Engineer: What surface of the target does this binder cover?

Analyst: A mostly helical patch of a DUF1987 domain-containing protein from a Bacteroidota bacterium, mixing hydrophobic and charged side chains. The binder is an antibody Fv. Its structures and binding outcomes are all computed estimates, and none has been measured.

Engineer: The target sequence is: MDIYHTEPSRHKPGFLLDPFKPCVRFYGNSFPEDAVSFFLPVIQWLKTFYEQCDIHLKKGNSLDVEFRLSYMNTSSQRAFLEIFSILKQIQQKGLTVAIRWYYEKGDSRMLECGQELSSIAGVEMQFYEEEE

The starting antibody, numbered sequentially along each chain, is: VH: DVQLQESGPSLVKPSQTLSLTCSVTGDSISRRRWSWIRKFPGNRLEYMGYVGLSGRTGYNPSLKSRISITRDTSKNQYYLDLNSVTTEDTATYYCANLGLNYWGQGTLVTVSA VL: DIVLTQSPATLSVTPGNSVSLSCRASQSLLIFAHWYQQKSHESPRLLIKAGSSLESGIPSRFSGSGSGTDFTLSINSVETEDFGMYFCQQYIFGLATFGGGTKLEIK

Predicted complex (target, then binder):
Amino acid sequence: MDIYHTEPSRHKPGFLLDPFKPCVRFYGNSFPEDAVSFFLPVIQWLKTFYEQCDIHLKKGNSLDVEFRLSYMNTSSQRAFLEIFSILKQIQQKGLTVAIRWYYEKGDSRMLECGQELSSIAGVEMQFYEEEE
Amino acid sequence: DVQLQESGPSLVKPSQTLSLTCSVTGDSISRRRWSWIRKFPGNRLEYMGYVGLSGRTGYNPSLKSRISITRDTSKNQYYLDLNSVTTEDTATYYCANLGLNYWGQGTLVTVSA
Amino acid sequence: DIVLTQSPATLSVTPGNSVSLSCRASQSLLIFAHWYQQKSHESPRLLIKAGSSLESGIPSRFSGSGSGTDFTLSINSVETEDFGMYFCQQYIFGLATFGGGTKLEIK
């Protein structure tokens, strides 16, 4: 598995997929025109990580997942739910998955969005308020 | 430890407004989404709607013309108002946060003349 | 507007036997169906969250499975305290919906 990194654009989030630390990070704004095609590489990377995560179990590593989004639309929410379904499978293999949701101070909609994704997917998240 | 408690009348006449209060202790209501759910005598559950962190609401379309969910963050309470009730609104009403699995005990409201 | 259809409506079982309850969704829920038990005069009790995750304090004889539009709650070796109503539920898009329920009763 290789590091996969893409920079954010006006409509598409940036992401970092690192199989060595390991970590998964999303940042920026998420309203891609075709969310299915945009997130497919992330989903395939996570499925591969799921298949190979025994290495991290042996090392006592945890998968660190960070969200630093300023906006997401409904199609992105659906893609993230698919991502969370894979993260739950990784957890079920026994790997610790630490999920951190960062939101700007006063952004009650992004905080609510993270809470709702956590509720729907049944995953615990840590929420962090930022002063930007 | 979070606790939810429904309060309000147990008997409401047809055409009146059913008004319930949910009192929350152990958490601030401004930090969560809060819901109302009801159970009919035939054991069917119906999700009624929610009030979110910013005060935004979402309502079951079957109730949208009759339902209002509001909150008072200074009292740590949120409210259900259901207008123009009929005997078909007889149910046990629950306040809840579904994601954290918090439920009130439920309060039976009977609509009859 | 996601409809959840549960079957059967009533299931009679002798304690000690195993049962499966079905929930079908009108749209894909991925894996994110939730299961509740409700006994008379009690609040709904969450059993299974997000498809297959057993809620804390729920006996291991309960299990959830399925994905997409078809979900199953299984109870291995039914005990007398298990009789009551069972509901599947979803809330993927902000408004929750519940299935019509399955009544589990003693045969």

What is your verdict on heavy-chain Arg32→Leu + Gly52→Asn: a help, a hindrance, or neither?

Analyst: A large predicted hindrance. Arg32 in CDR-H1 only grazes the target's Gln115, and Gly52 in CDR-H2 its Glu112. The variant has no reliable placement, which such faint contacts do not explain. The starting design remains our baseline.

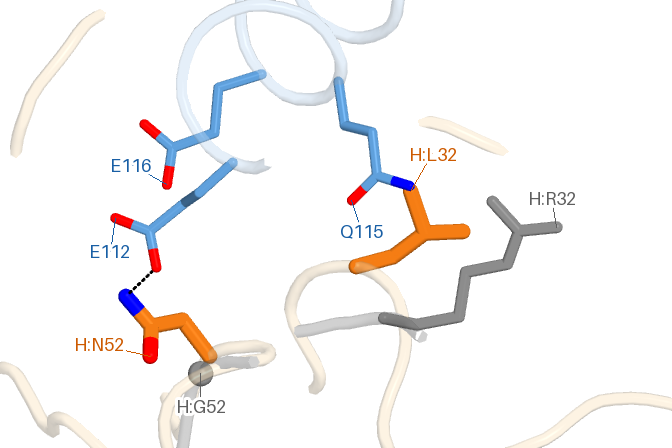
Heavy-chain Arg32→Leu + Gly52→Asn near the target's Glu112, Gln115 and Glu116, with old side chains gray, new ones orange and target residues blue. The close-ups each come from a single predicted structure, whose polar contacts are dashed; the text goes by what most predictions agree on, which may be fewer bonds.

Engineer: Would it bind better or worse after heavy-chain Ser54→Asp?

Analyst: Better, by prediction, so this becomes the baseline. The contacts do not say why. This CDR-H2 serine brushes the target's Ser108 and Glu112, and aspartate puts a like charge near that glutamate. Light-chain Tyr91 also loses a hydrogen bond, and light-chain Ile92 its packing.

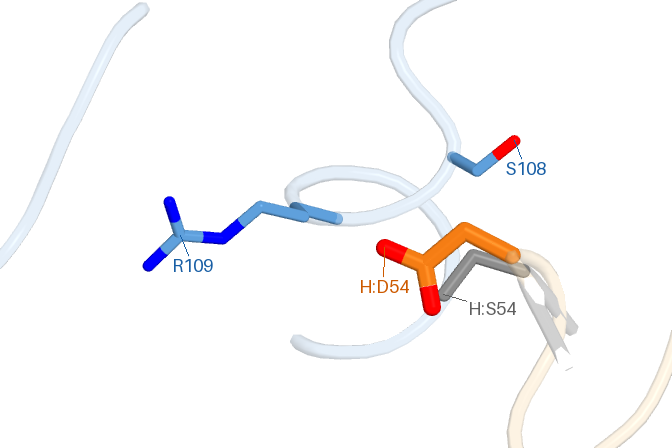
Heavy-chain Ser54→Asp beside the target's Ser108 and Arg109.

Engineer: Suppose we introduce heavy-chain Leu53→Tyr + light-chain Phe32→Tyr. What happens?

Analyst: Predicted binding weakens sharply, so neither stays. In CDR-H2, Tyr53 keeps leucine's contacts with the target's Glu112 but trades Leu111 for Ser108 and Arg109. In CDR-L1, Phe32 lies against the target's Leu81, Phe84, Ser85, Ile120 and Ala121; tyrosine adds hydrogen bonding but loses Phe84. Both sites may prefer purely nonpolar side chains.

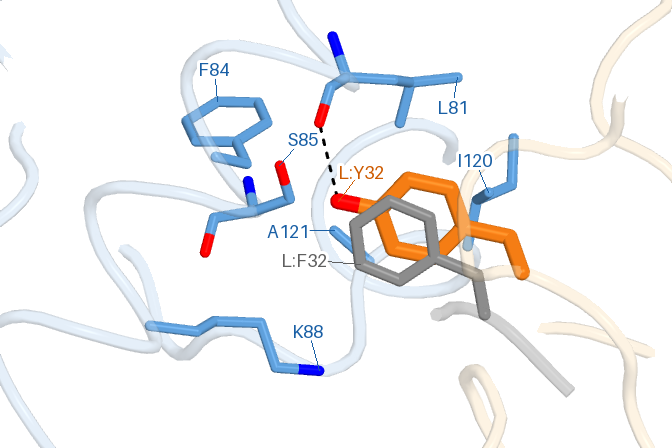
Light-chain Phe32→Tyr among the target's Leu81, Phe84, Ser85, Lys88, Ile120 and Ala121.

Engineer: How do you judge light-chain Tyr91→Arg + Ile92→Gly + Leu95→Ser?

Analyst: A major hindrance in the model, which cannot place this variant with confidence. Within CDR-L3, Tyr91 rests on the target's Ser119 and Ile120, Ile92 skims Ile120, and Leu95 makes no lasting contact. Removing so much hydrophobic surface may undermine the loop. The baseline stands.

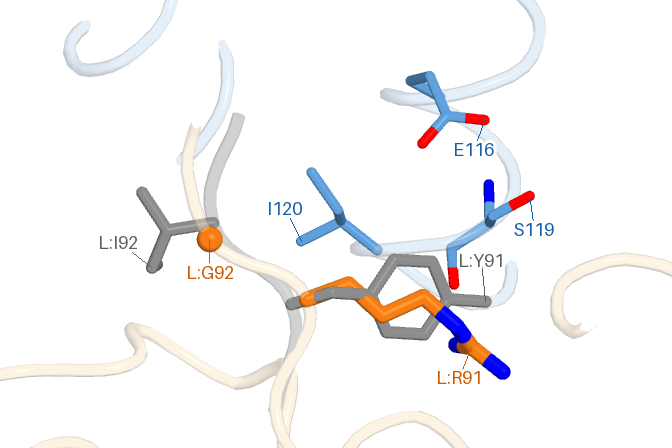
Light-chain Tyr91→Arg + Ile92→Gly, overlaid on the baseline pose, near the target's Glu116, Ser119 and Ile120.

Engineer: Better or worse with light-chain Phe32→Ile + Ser53→Asp?

Analyst: Worse, the prediction says, so we drop the pair. In CDR-L2, Asp53 turns a hydrogen bond with the target's Lys88 into a salt bridge, and heavy-chain Asp54 gains one with its Arg109. But Ile32 holds none of phenylalanine's contacts, and light-chain Ile31 slips off Lys88. The lost packing probably outweighs the new charge pairs.

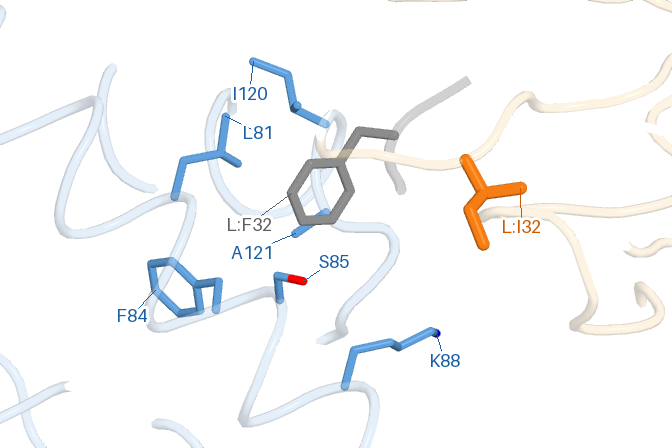
Light-chain Phe32→Ile facing the target's Leu81, Phe84, Ser85, Lys88, Ile120 and Ala121.

Engineer: Say we make heavy-chain Arg31→Gly + Arg33→Ile + light-chain His34→Tyr. What follows?

Analyst: A steep predicted decline, with no dependable pose, so the baseline holds. In CDR-H1, Arg31's backbone bonds to the target's Gln115, and Arg33 forms salt bridges with its Glu112 and Glu116. His34 in CDR-L1 bonds to the backbone of the target's Ile120. Isoleucine cannot pair with glutamates, a plausible cause, though this step does not isolate it.

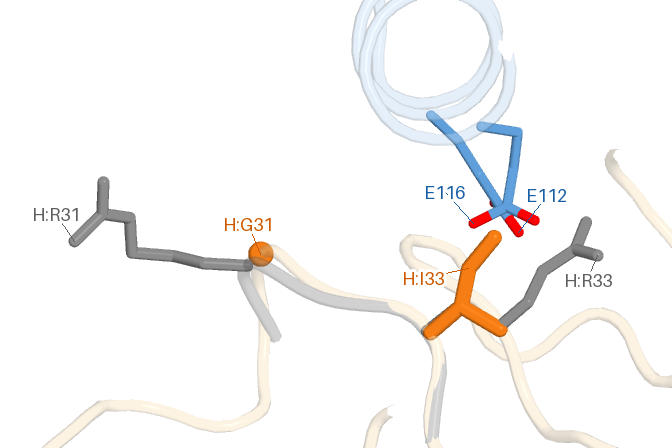
Heavy-chain Arg31→Gly + Arg33→Ile, overlaid on the baseline pose, near the target's Glu112 and Glu116.

Engineer: Does heavy-chain Arg32→Tyr + light-chain Leu30→Tyr help or hinder?

Analyst: It is predicted to hinder badly, and we set it aside. Heavy-chain Tyr32 grazes the target's Gln115 as arginine does, and Tyr30 in CDR-L1 covers its Leu81 and Glu82 as leucine does. These unchanged contacts leave the drop unexplained.

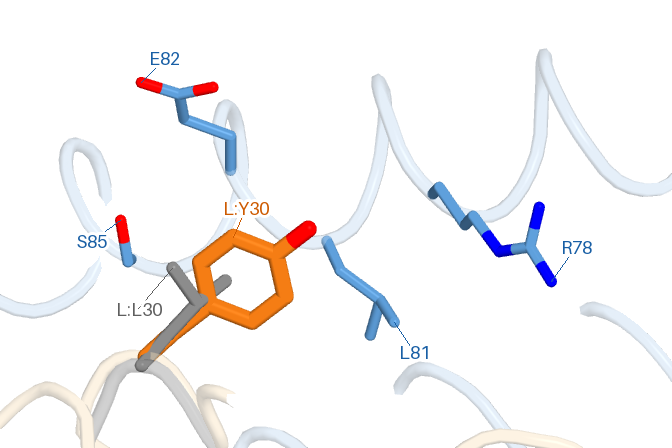
Light-chain Leu30→Tyr beside the target's Arg78, Leu81, Glu82 and Ser85.

Engineer: Would binding be better or worse after heavy-chain Arg32→Ile + Gly99→Asn + light-chain Ser53→Asp?

Analyst: Better, as modelled, and all three enter the baseline. Ile32 still just brushes the target's Gln115. In CDR-H3, Asn99 hydrogen-bonds to the target's Ser119, which glycine hardly reaches, and neighbouring Leu98 settles onto Gln115 and Ser119, though heavy-chain Arg33 loses its packing on Glu116. Asp53 again pairs with the target's Lys88. No single mutation can claim the gain, but it suggests light-chain Phe32→Ile is the liability in the earlier pair.

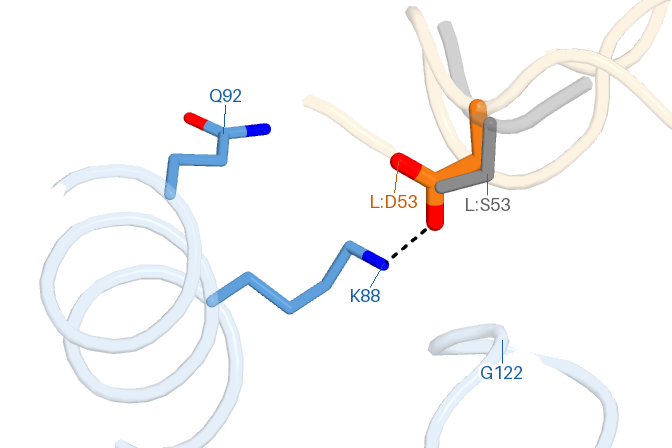
Light-chain Ser53→Asp with the target's Lys88, Gln92 and Gly122.

Engineer: Suppose light-chain Tyr91→Arg comes in alone. What then?

Analyst: Binding is expected to weaken greatly, and the pose becomes uncertain. Tyrosine's ring lies on the target's Ser119 and Ile120, where a flexible, charged arginine is probably a poor substitute. This mutation alone could account for the earlier CDR-L3 result. Tyr91 stays.

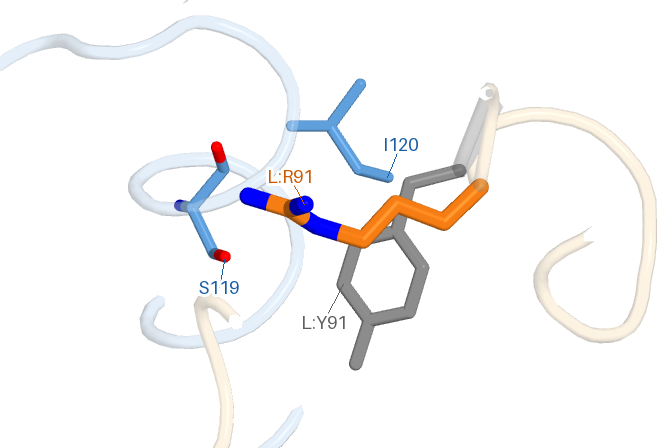
Light-chain Tyr91→Arg, overlaid on the baseline pose, by the target's Ser119 and Ile120.

Engineer: Your verdict on heavy-chain Asn99→Ser?

Analyst: Neither help nor hindrance, by prediction, so we keep asparagine. Serine also hydrogen-bonds to the target's Ser119, suggesting that either small polar group serves. Light-chain His34 and Ser52 lose their bonds to the target's Ile120 and Gln92 at little apparent cost.

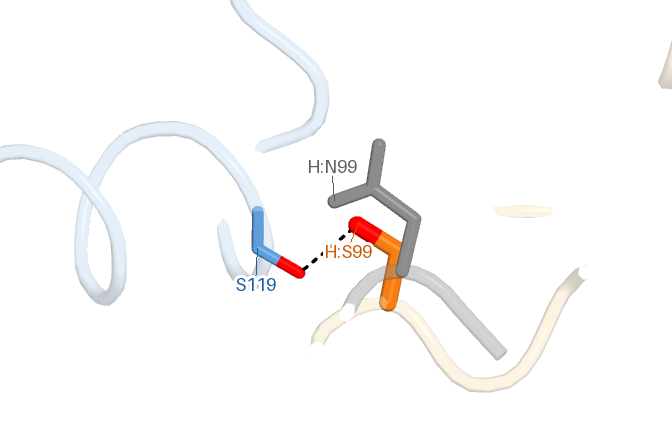
Heavy-chain Asn99→Ser beside the target's Ser119.

Engineer: Better or worse after heavy-chain Asn99→Asp + light-chain Phe32→Leu + Ile92→Phe?

Analyst: Far worse in the prediction, with no trustworthy placement, so none is kept. Aspartate brings charge to the bond with the target's Ser119, leucine removes the ring spanning its hydrophobic patch, and phenylalanine adds bulk where Ile92 now meets its Leu81. Any of these could be responsible.

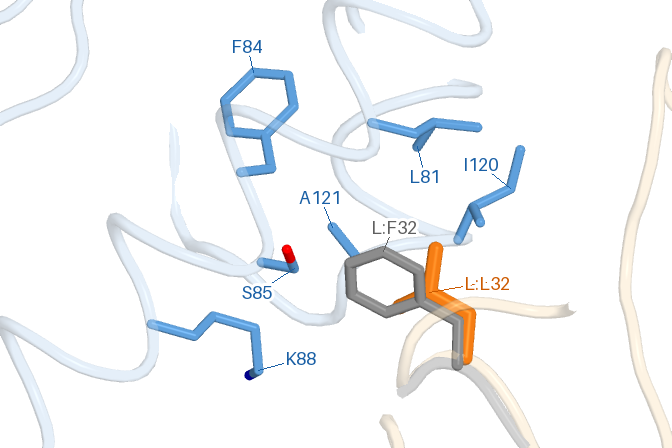
Light-chain Phe32→Leu, overlaid on the baseline pose, among the target's Leu81, Phe84, Ser85, Lys88, Ile120 and Ala121.

Engineer: If we introduce heavy-chain Leu98→Asp, what happens to binding?

Analyst: It is predicted to fall sharply, and no convincing pose emerges. Leucine nestles against the target's Gln115 and Ser119. Aspartate would offer less packing surface and partly bury a negative charge near the target's Glu116, both likely costs. Leu98 stays.

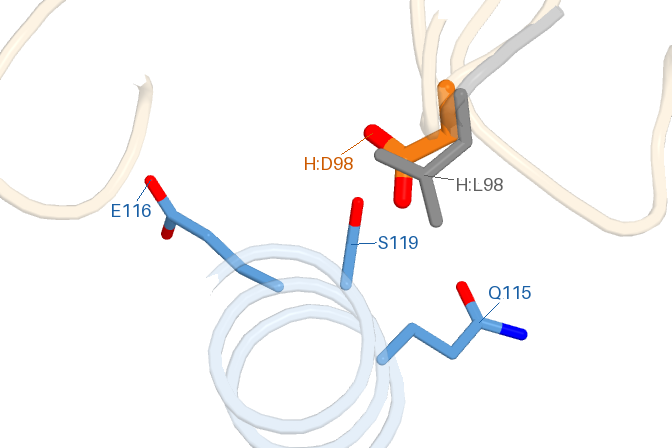
Heavy-chain Leu98→Asp, overlaid on the baseline pose, near the target's Gln115, Glu116 and Ser119.

Engineer: Is heavy-chain Arg31→Gly + Gly52→Ser a help, a hindrance, or neither?

Analyst: A large computed hindrance, leaving the baseline unchanged. Gly31 loses the backbone bond to the target's Gln115, while Ser52, like glycine, only skims its Glu112. Heavy-chain Leu53 also lifts off the target's Ser108, Leu111 and Glu112. A side chain at position 52 may shift CDR-H2, or glycine may loosen CDR-H1.

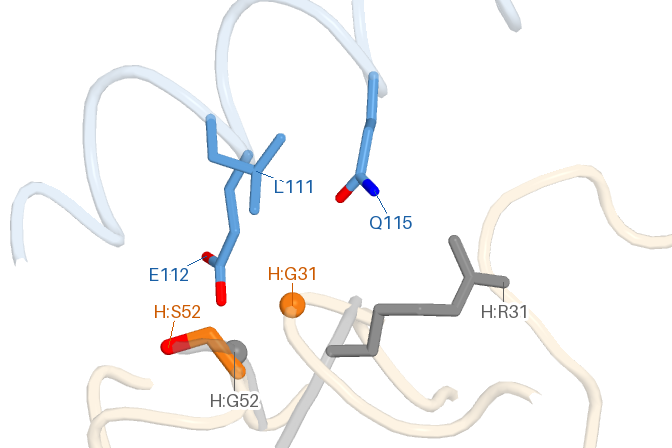
Heavy-chain Arg31→Gly + Gly52→Ser, with the old binder overlaid on the new pose, near the target's Leu111, Glu112 and Gln115.

Engineer: Would it bind better or worse with heavy-chain Ile32→Thr + light-chain Ile92→Met?

Analyst: Much worse, as predicted, with the pose unresolved, so both isoleucines remain. Ile32 is marginal to the target's Gln115, while Ile92 leans on its Leu81. Flexible methionine might fit there less well, but these contacts hardly explain so large a loss.

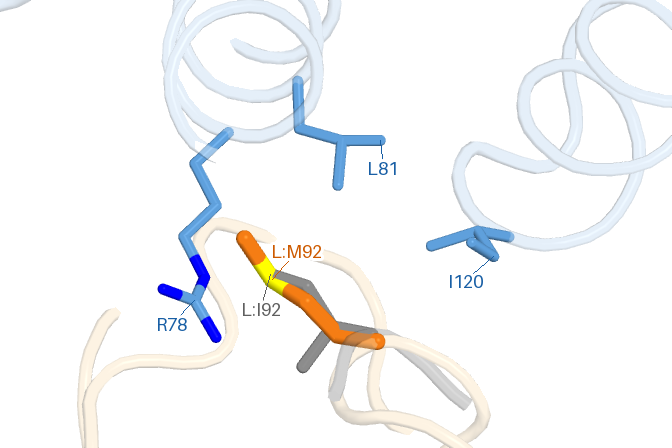
Light-chain Ile92→Met, overlaid on the baseline pose, near the target's Arg78, Leu81 and Ile120.

Engineer: Suppose we make heavy-chain Leu53→Ile + light-chain Ile31→Val + Phe93→Tyr. What changes?

Analyst: Predicted binding drops steeply, without a credible pose, and we keep the baseline. Leu53 sits on the target's Ser108, Leu111 and Glu112, Ile31 in CDR-L1 on its Ser85 and Lys88, and Phe93 in CDR-L3 on its Arg78. The mutations look conservative, but altered branching, a missing carbon and an added hydroxyl may together spoil a close fit.

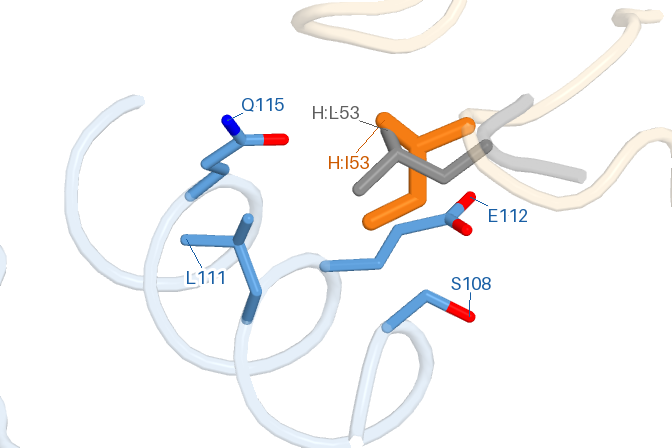
Heavy-chain Leu53→Ile, overlaid on the baseline pose, by the target's Ser108, Leu111, Glu112 and Gln115.

Engineer: How do you judge heavy-chain Leu100→Phe + light-chain Leu30→Tyr?

Analyst: A predicted help, and the pair joins the baseline. Position 100 in CDR-H3 has no persistent target contact either way. Tyr30 keeps the target's Leu81 and Glu82 and adds Ser85. Heavy-chain Leu98 gains a backbone bond to the target's Ser119, while light-chain Ile31 reaches its Gln89 and light-chain Asp53 its Gln92. Light-chain His34 and Ala50 lose their hold on the target's Ile120 and Ala121. Since Tyr30 also appears in an earlier losing pair, its effect may depend on the accompanying mutations.

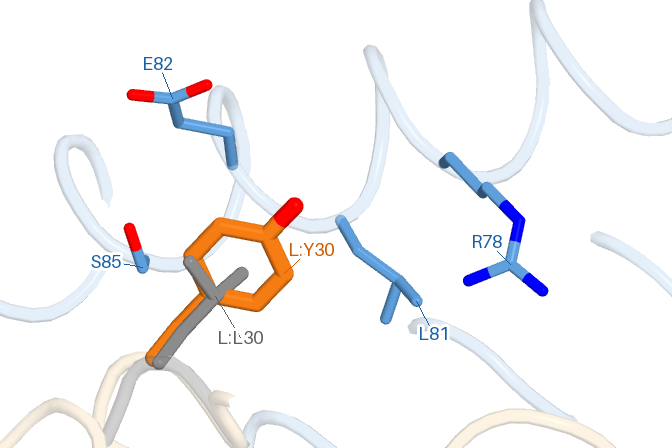
Light-chain Leu30→Tyr alongside the target's Arg78, Leu81, Glu82 and Ser85.

Engineer: Better or worse after heavy-chain Arg31→Ser + Arg33→His + light-chain Phe93→Met?

Analyst: Far worse, by prediction, with no reliable placement, so the baseline stands. Histidine is shorter and mostly neutral, and unlikely to reproduce Arg33's salt bridges to the target's Glu112 and Glu116. Arg31's backbone bond to its Gln115 and Phe93's packing on its Arg78 and Leu81 are also at stake.

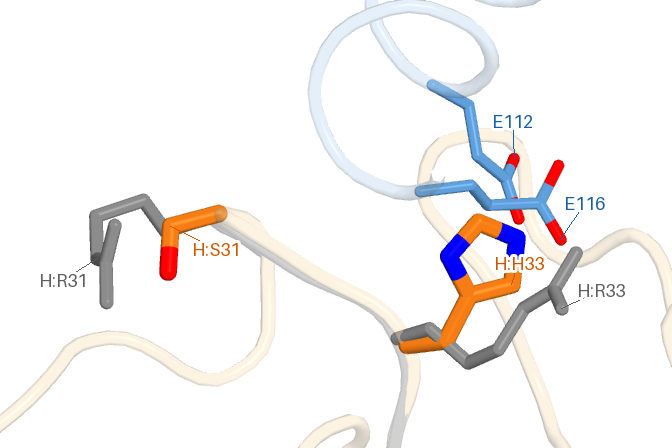
Heavy-chain Arg31→Ser + Arg33→His, overlaid on the baseline pose, near the target's Glu112 and Glu116.

Engineer: Which design comes out best overall?

Analyst: The one carrying heavy-chain Arg32→Ile + Ser54→Asp + Gly99→Asn + Leu100→Phe and light-chain Leu30→Tyr + Ser53→Asp. It is predicted to bind far better than the start, with a confidently modelled interface.

Its sequence is: VH: DVQLQESGPSLVKPSQTLSLTCSVTGDSISRIRWSWIRKFPGNRLEYMGYVGLDGRTGYNPSLKSRISITRDTSKNQYYLDLNSVTTEDTATYYCANLNFNYWGQGTLVTVSA VL: DIVLTQSPATLSVTPGNSVSLSCRASQSLYIFAHWYQQKSHESPRLLIKAGSDLESGIPSRFSGSGSGTDFTLSINSVETEDFGMYFCQQYIFGLATFGGGTKLEIK

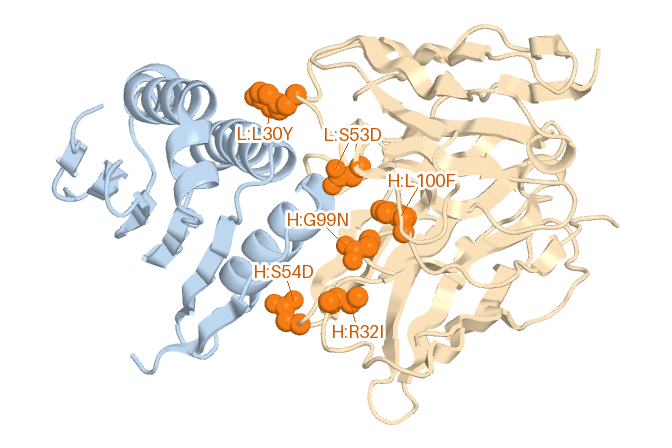
The whole final complex, with the target pale blue, the binder pale orange and side chains that differ from the start as orange spheres.

Engineer: So what does this target want from a binder?

Analyst: The predictions favor aromatic and hydrophobic packing flanked by matched charges. On the light chain, that means Phe32 across the target's Leu81, Phe84, Ile120 and Ala121, Tyr91 on its Ser119 and Ile120, and Tyr30, Ile31, Ile92 and Phe93 along the helix from its Arg78 to Gln89. Light-chain Asp53 complements the target's Lys88.

On the heavy chain, they favor Arg33 against the target's Glu112 and Glu116, Leu53 on its Leu111, Leu98 on its Gln115 and Ser119, and asparagine or serine at position 99 to bond with Ser119. Heavy-chain Asp54 helps too, and ends up bonded to the target's Ser108.

The clearest things to avoid are arginine at light-chain 91 and aspartate at heavy-chain 98. Replacing light-chain Phe32 or heavy-chain Arg31, Arg33, Gly52 or Leu53 also goes with weaker predicted binding every time, though always alongside other mutations.